Changing a minibinder against an archaeal flavodoxin domain

We start with a helical minibinder of 94 residues, set against a flavodoxin domain-containing protein from Archaea. Every structure and binding outcome we discuss is a computer prediction, and none has been measured in the laboratory.

Here is the target: MREGIQTTGIAIIYASSFGGHVAETAKYMAKELDADIFDLKKQTKINMTSYNRVIIGTGIHAGKPFGKVVSFVKDNKAVLDDKKTSLFICCMYMGDKGDAQCEKVSKDLGIPDAAYFPDKGETDENGVKKGVVSFIQRMKA

And here is the starting design: SEELRRARREMTGDELEAIRRLVARAERMDDADPGAEESIHDMILYDLDRLAADAYERSGSDGVEVLHIAVSRLIDAGATVPQVAQFLADFAAQ

Folding the sequences together gives this model.
């Protein structure tokens, strides 16, 4: 019975700022995905050996992701490249400007699977942003 | 800089007043707890981000975003809360 090495589970690794939008979103995702959650303000070294999917969460200041996220991704690039790594962005911009910003951040961090959740984004009947619901469904696939 | 002078000319009176209120709040928080510098910087950047997005949505103007980027660079360079507040106050007074 040793069948093979099984890398299971999902890690959500985030940095949050004033307003708490990234933390709130990350906590909701962790509950829905049964994921382990890591706050980069509390912990900068994370053993990712047991996870096959990693979700990185950040906000935006002046068009850039938070510094703790940039540093974490840079410091762990090789490990993250070997995982199913996704990015979510909580931000203020919508429409074409939001799309362009998300694309730039995705390229700068080297995480092509990216989504963004505008503060004024459409919500469902439970008050959860529809973009978040869609992203979670994609993470389950 | 030329971009900052253009940004200043593009701002409405309401936007300039919002910046003055932000300066006052940052100064009060710093006086109350000088050890909260990172948290105060985060509040400044958050408020400027919301103001920039609102200005863009209303009129297509990037003026507040130009200011936001300048403040972000100042903070990255190690500016203290009083230095950032003074920069914003000087900007608004032009």
């Amino acid at each position: 019975m040793r069948e093979g090495i099984q890398t299971t589970g999902i890690a959500i690794i985030y940095a949050s700022s004033f307003g708490g939008h990234v933390a709130e979103t990350a906590k909701y995702m962790a509950k829905e995905l049964d994921a382990d959650i890591f706050d980069l303000k509390k912990q900068t070294k994370i053993n990712m050996t047991s996870y096959n999917r990693v979700i990185i969460g950040t906000g935006i200041h002046a068009g850039k992701p938070f510094g703790k996220v940039v540093s974490f991704v840079k410091d762990n690039k090789a490990v993250l490249d070997d995982k199913k790594t996704s990015l979510f962005i909580c931000c203020m911009y919508m429409g074409d400007k939001g799309d362009a910003q998300c694309e730039k951040v995705s390229k700068d961090l080297g995480i092509p699977d990216a989504a963004y959740f505008p503060d004024k984004g459409e919500t469902d009947e439970n008050g959860v942003k529809k973009g978040v619901v869609s992203f979670i469904q994609r993470m389950k696939a | 800089s030329e971009e900052l002078r253009r940004a200043r000319r593009e701002m409405t009176g309401d936007e300039l007043e919002a910046i003055r209120r932000l300066v006052a709040r940052a100064e009060r928080m710093d006086d109350a707890d000088p050890g909260a510098e990172e948290s105060i910087h985060d509040m400044i950047l958050y408020d400027l981000d919301r103001l920039a997005a609102d200005a863009y949505e209303r009129s297509g103007s990037d003026g507040v975003e130009v200011l936001h980027i300048a403040v972000s660079r100042l903070i990255d360079a190690g500016a203290t809360v009083p230095q950032v507040a003074q920069f914003l106050a000087d900007f608004a007074a032009q």

The binder lays its third helix across several target loops. At one end, binder M43 rests on target F18, binder L45 rests on target H61, and binder D42 pairs with target K41. Binder Y46 lies against F18 and M92 of the target and hydrogen bonds to its H21. Binder D49, R50 and A53 gather around that same M92, and A53 and Y56 meet target Y93.

Further salt bridges join binder R50 to target D119, binder D54 and E57 to target K120, and binder D62 and E65 to target K97. From the fourth helix, binder H68 leans on target H61 and A62. Each variant changes the binder only, and we compare it with the best design so far, which we call the parent.

1. We begin with E to L at position 57, in the third helix. Predicted binding by this variant trails far behind that of the parent. The glutamate forms a salt bridge with target K120, whereas the leucine finds no lasting partner. Binder D54 also pairs with that lysine, but apparently cannot make up for the missing negative charge. We keep the glutamate.

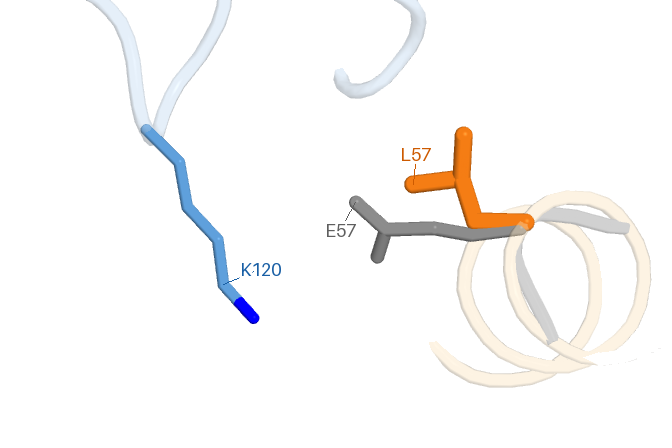
E to L at position 57 beside target K120, with the old side chain in gray, the new one in orange and the target in blue. The close-ups each come from a single predicted structure, whose polar contacts are dashed; the text counts only contacts that most of the models share.

2. Next come Y to W at position 56 and D to T at position 62. With these changes, affinity for the target will probably increase. The tryptophan lies against target Y93 and K97, as the tyrosine does, while the threonine, in a binder loop, gives up the aspartate's salt bridge to K97. Binder Y46 gains packing against target H21, and binder E65 loses its hydrogen bond to target Y93. A broader ring may cover the tyrosine and the lysine's hydrocarbon stem better, but we cannot divide the credit between the changes. Both enter the parent.

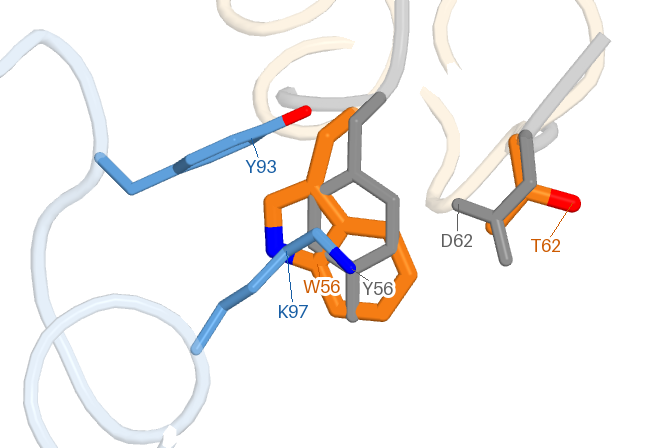
Y to W at position 56 and D to T at position 62, with target Y93 and K97.

3. Making R to E at position 50 together with E to H at position 65 greatly weakens predicted binding. The model cannot place this variant on the target with any certainty, so we reason from the parent. There, R50 rests on target M92 and pairs with target D119, although it also sits near the positive K120, and E65 pairs with target K97. The changes put an acid opposite D119 and take one away from K97. Either could be responsible, and we keep neither.

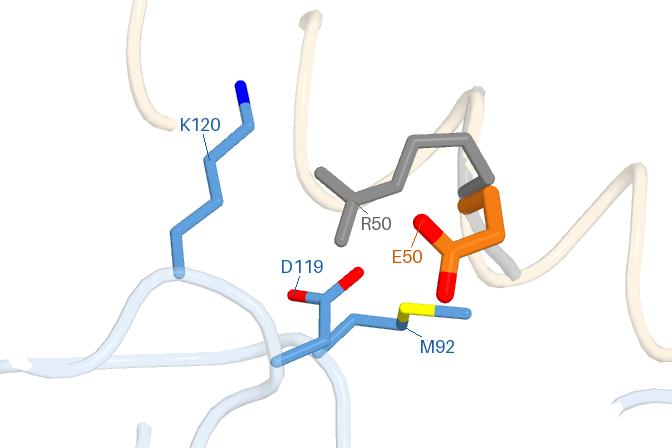
R to E at position 50, with the variant laid onto the parent's pose beside target M92, D119 and K120.

4. It seems from the prediction that D to M at position 47, when placed in the parent, is favorable to binding. The aspartate, in the third helix, has no stable contact with the target, and the methionine just reaches target F18. That is a light touch, but a flexible, nonpolar side chain is plausibly a better neighbor for a phenyl ring than a charged one. Methionine is also more comfortable in a helix. We carry it forward.

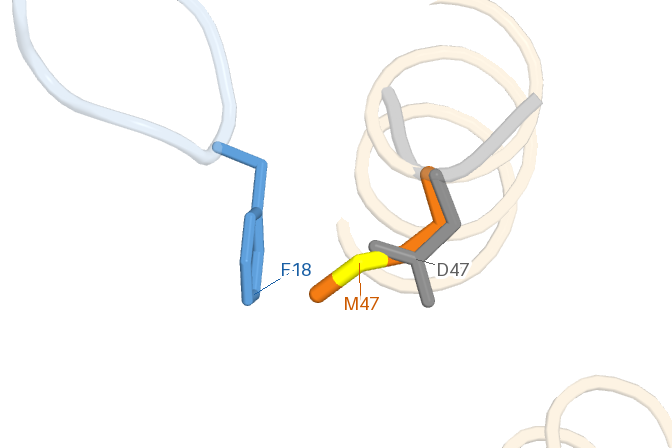
D to M at position 47, with target F18.

5. The variant with A to L at position 79 is predicted to preserve affinity. This position lies in a binder loop, and neither side chain makes sustained contact with the target. The added nonpolar surface presumably has nothing on the target to cover, and the parent stands.

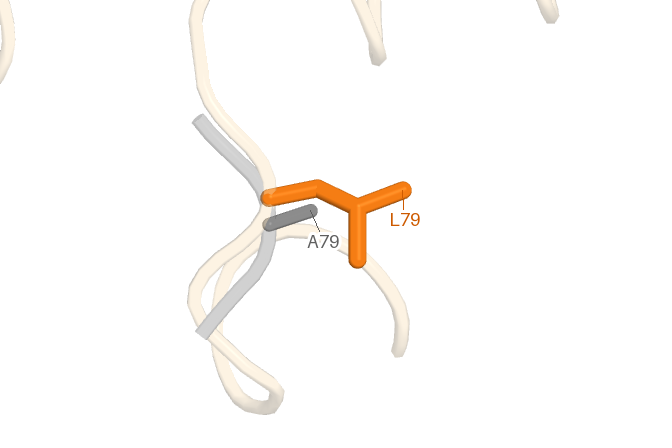
A to L at position 79, with no target residue near enough to draw.

6. Now take D to Q at position 49, in the middle of the third helix. Modelled binding falls short of the parent's. Both side chains rest against target M92, and binder E65 even regains its hydrogen bond to target Y93, so the contacts alone do not explain the decline. Glutamine is longer and uncharged, which suggests that the site prefers the aspartate's short reach, its charge, or both. The aspartate stays.

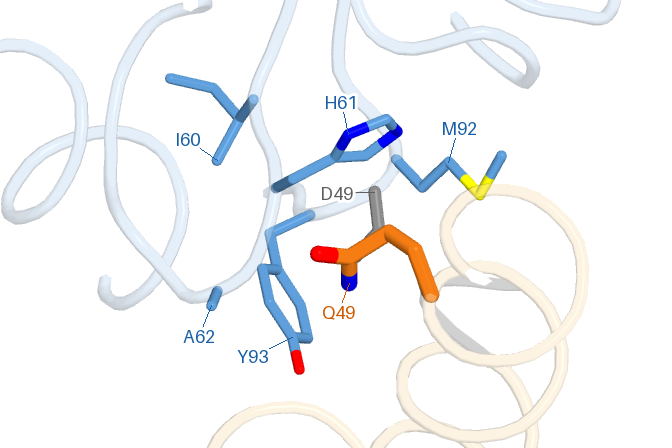
D to Q at position 49, with target I60, H61, A62, M92 and Y93.

7. With A to G at position 93 of the binder, affinity will probably stay put. We are near the end of the fifth helix, where neither residue engages the target. Glycine tends to loosen a helix, but so close to the end of the chain that seems to matter little. We leave the alanine.

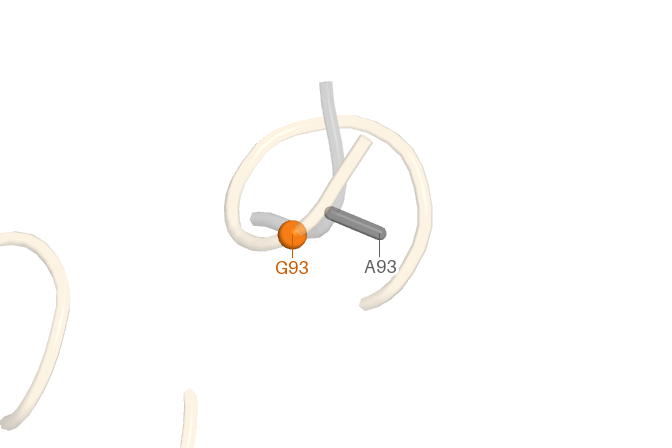
A to G at binder position 93, with no target residue in drawing range.

8. Changing D to Y at position 49 sharply weakens computed binding. Where the aspartate rests on target M92, the tyrosine spreads across target I60, C91, M92 and Y93 and hydrogen bonds to the backbone of M92. Binder E65 again bonds to target Y93. So a richer set of contacts can accompany a poorer prediction. As with glutamine, we have added bulk and removed a charge, and the ring may prevent the helix from settling against the loops. We discard it.

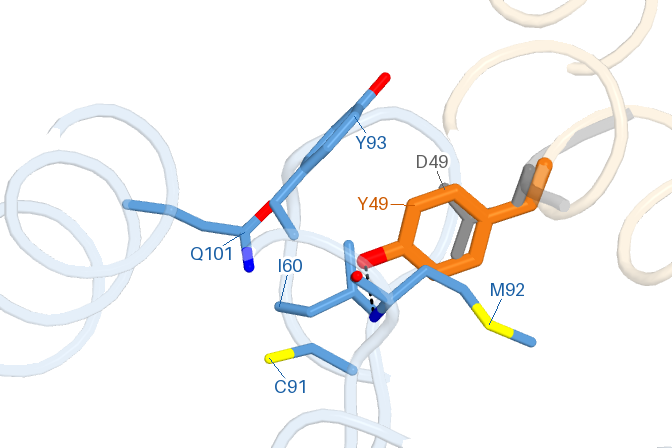
D to Y at position 49, with target I60, C91, M92, Y93 and Q101.

9. We now combine R to P at position 58 with H to A at position 68. In the model, this pair appears unfavorable to binding. Position 58 is out of contact before and after, while the alanine keeps the histidine's contact with target A62 and loses the one with H61. The interface also shifts. Binder D42 gains target H61, D49 trades target M92 for a hydrogen bond to the backbone of A62, and E65 bonds to target Y93. Binder Y46 loses target G19 and its hydrogen bond to H21. Proline could disturb the end of the third helix, but this variant alone cannot assign blame. The parent is unchanged.

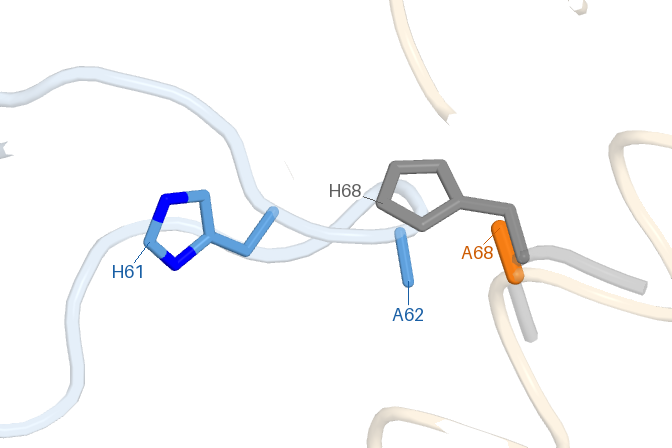
H to A at position 68, with target H61 and A62.

10. The variant with R to P at position 25 and R to M at position 50 is predicted to lower affinity. R25, in the second helix, grazes target F18, and the proline does not. The methionine only brushes target M92, giving up the arginine's packing on target K120 and its salt bridge to D119. Elsewhere, binder H68 gains a hydrogen bond to the backbone of target A62, and binder D76 pairs with target K64. The lost bridge and a proline within a helix are both plausible costs. We retain both arginines.

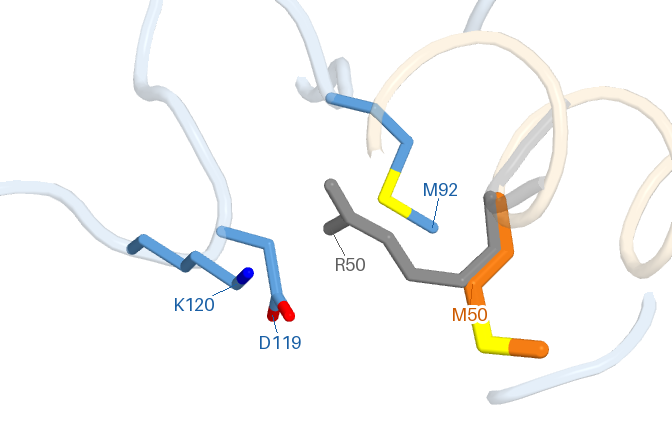
R to M at position 50, with target M92, D119 and K120.

11. With A to S at position 52, predicted binding resembles that of the parent. The alanine, in the third helix, skims target Y93, and the serine forms a hydrogen bond with it. A hydroxyl must give up water to make such a bond, so the exchange may simply break even. We stay with alanine.

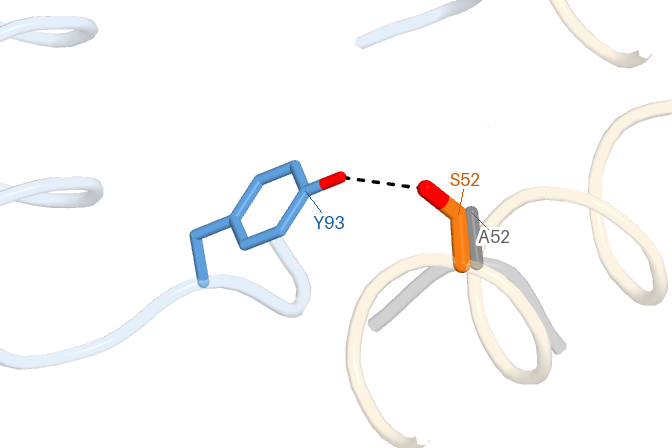
A to S at position 52, with target Y93.

12. If we make Y to H at position 46 along with D to Q at position 49, affinity will probably decrease steeply. The tyrosine lies against target F18, G19, H21 and M92 and hydrogen bonds to H21. The shorter histidine keeps F18 and G19 and bonds to the backbone of F18, but no longer reaches H21 or M92. The glutamine still rests on M92, and binder D42 gains contacts with target S17 and the F18 backbone. The glutamine alone costs less in this same parent, so losing the tyrosine's reach probably adds to the damage. Neither change is kept.

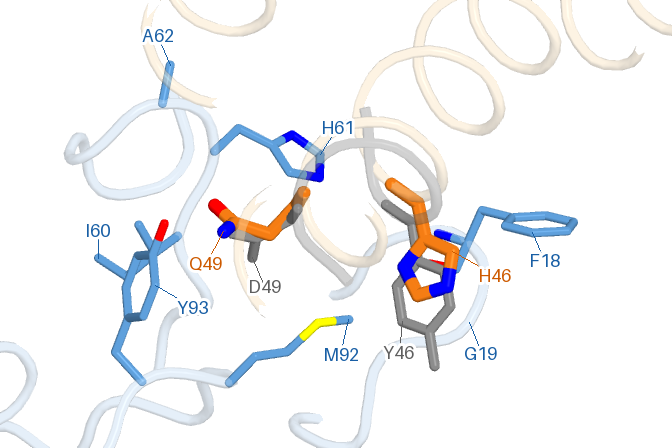
Y to H at position 46 and D to Q at position 49, with target F18, G19, H61, M92 and their neighbors.

13. Making D to E at position 49 and A to I at position 53 severely weakens predicted binding. No dependable arrangement of the complex emerges, so there are no new contacts to read. In the parent, both positions face target M92, and A53 also meets target Y93. Enlarging side chains one helical turn apart may crowd that loop. Keeping the negative charge at 49 does not rescue the pair, though we cannot say which change does the harm. We set both aside.

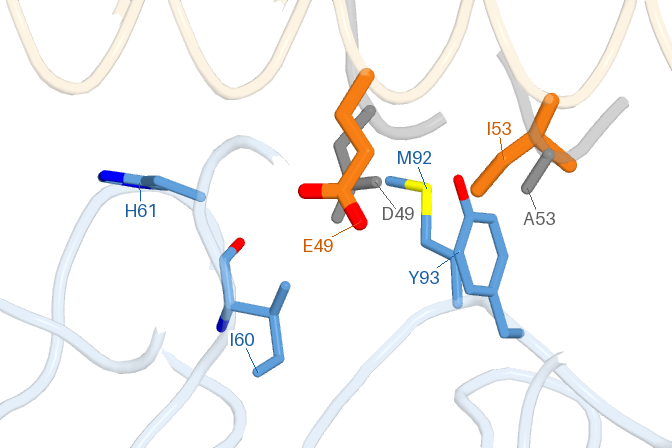
D to E at position 49 and A to I at position 53, with target I60, H61, M92 and Y93.

14. The calculation suggests that E to M at position 65 is strongly unfavorable to binding. The glutamate, in the fourth helix, forms a salt bridge with target K97. The methionine instead lies against K97 and target Y93, and binder Y46 slips off target G19. Nonpolar contact appears to be a poor substitute for the charge pair, perhaps especially since binder position 62 no longer offers the lysine an acid. The glutamate remains.

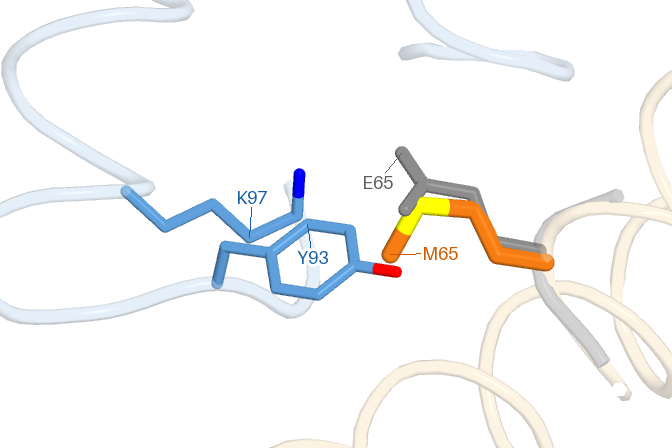
E to M at position 65, with target Y93 and K97.

15. The variant with H to A at position 68, this time alone, is predicted to enhance affinity. The histidine leans on target H61 and A62, whereas the alanine only skims A62. Around it, binder D42 gains target H61, D49 hydrogen bonds to the backbone of target A62, and D76 pairs with target K64, although Y46 loses target G19. Removing the ring may let this loop sit more closely against the binder. Looking back, the proline at 58 is the likely liability in variant 9. The alanine joins the parent.

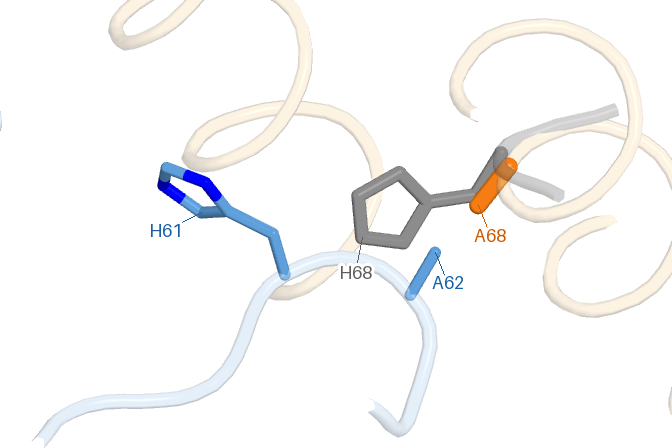
H to A at position 68, with target H61 and A62.

16. For D to E at position 76, in the fourth helix, computed binding is much like the parent's. Either acid forms a salt bridge with target K64. A lysine is long and flexible, so it can presumably accommodate the extra methylene group. We keep the aspartate.

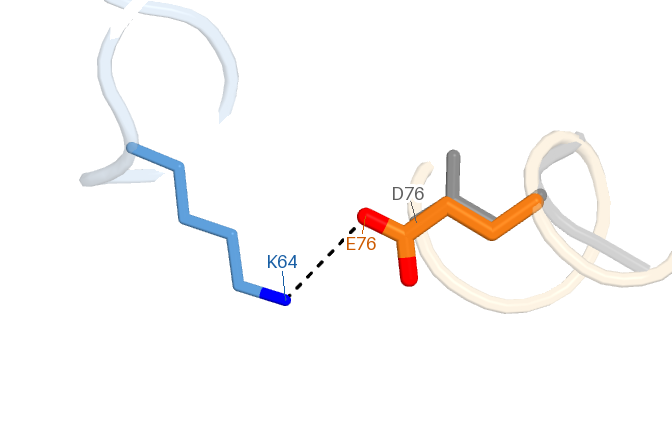
D to E at position 76, with target K64.

17. With A to V at position 53, affinity will probably decrease. Valine meets target M92 and Y93 just as alanine does, and the losses appear further along the helix. Binder Y46 loses both its packing and its hydrogen bond with target H21, and binder R50 no longer rests on target K120. A branched side chain may prop the helix away from the target, which would also fit the isoleucine in variant 13. The alanine stays.

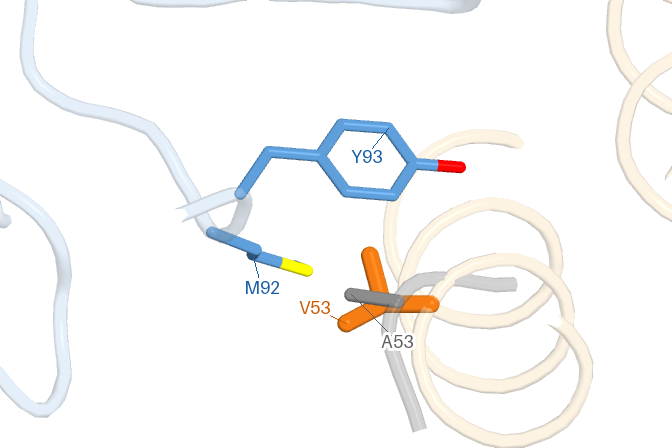
A to V at position 53, with target M92 and Y93.

18. Changing D to H at position 42 has essentially no effect on predicted binding. In the current parent, this aspartate in the third helix hydrogen bonds to target S17 and rests on target H61. Histidine does both, and binder Y46 regains target G19. The position seems able to do its job without a negative charge, and we leave the parent as it is.

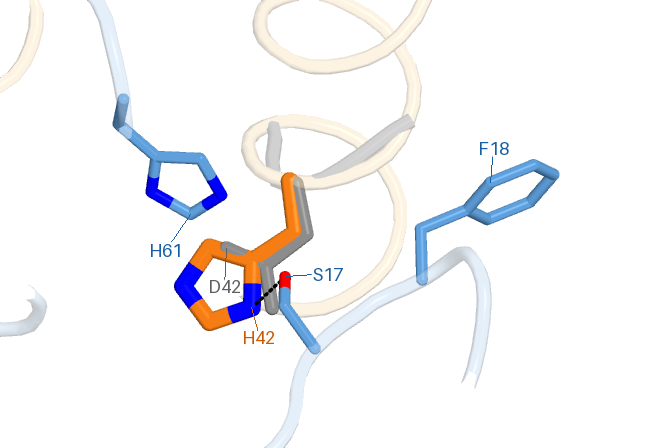
D to H at position 42, with target S17, F18 and H61.

19. In the model, I to Y at position 69 seems inconsequential for binding. Both residues, in the fourth helix, make only glancing contact with target A62. The larger ring appears to find no further target surface to use, so we keep the isoleucine.

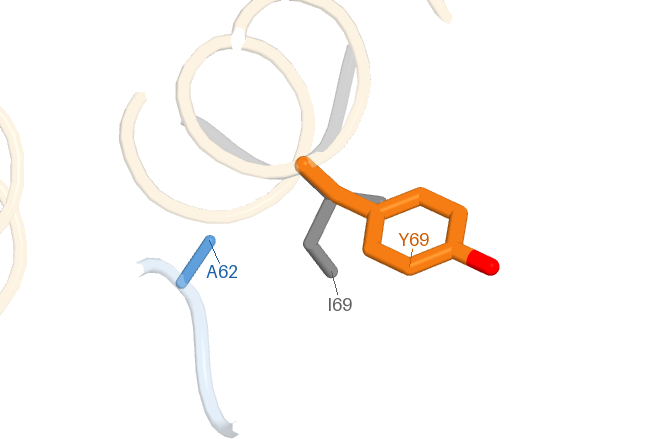
I to Y at position 69, with target A62.

The best design overall is variant 15, which carries D to M at 47, Y to W at 56, D to T at 62 and H to A at 68. Its predicted binding is far better than that of the starting design, and the model is confident in its interface.

Here is its sequence: SEELRRARREMTGDELEAIRRLVARAERMDDADPGAEESIHDMILYMLDRLAADAWERSGSTGVEVLAIAVSRLIDAGATVPQVAQFLADFAAQ

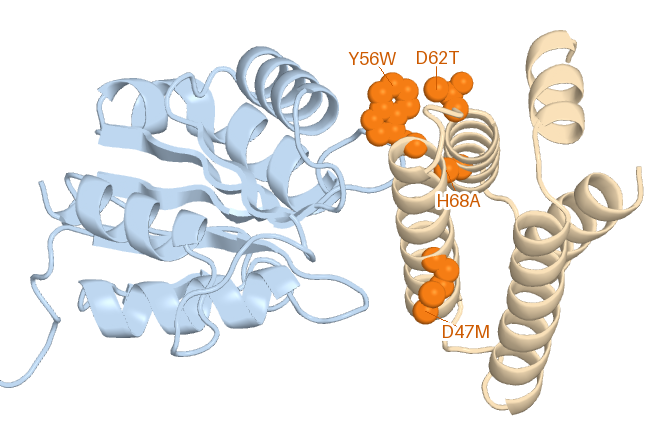
The whole final complex, with the target in pale blue, the binder in pale orange and the side chains that differ from the start as orange spheres.

So what does this target want? The predictions favor a helix with nonpolar and aromatic side chains along the target's loops. Binder M43 and M47 cover target F18, L45 meets target H61, and Y46 spans target F18, H21 and M92. Binder W56 lies on target Y93 and K97, though its benefit is seen only together with T62.

They also favor matched charges around that surface. The clearest cases are binder E57 opposite target K120 and binder E65 opposite target K97, where nonpolar replacements are predicted to be very costly. Binder D54 adds to the pairing with K120, and R50 facing target D119 looks worth keeping, although it is never changed alone. Either acid serves at binder position 76 opposite target K64, and either aspartate or histidine at 42 beside target S17.

Finally, the predictions favor small residues where the binder comes close to the target's H61, A62 and M92: aspartate at 49 and alanine at 53 and 68. They argue against adding bulk there, shortening the aromatic side chain at 46, removing the acids at 57 and 65 and, more tentatively, putting proline into the helices.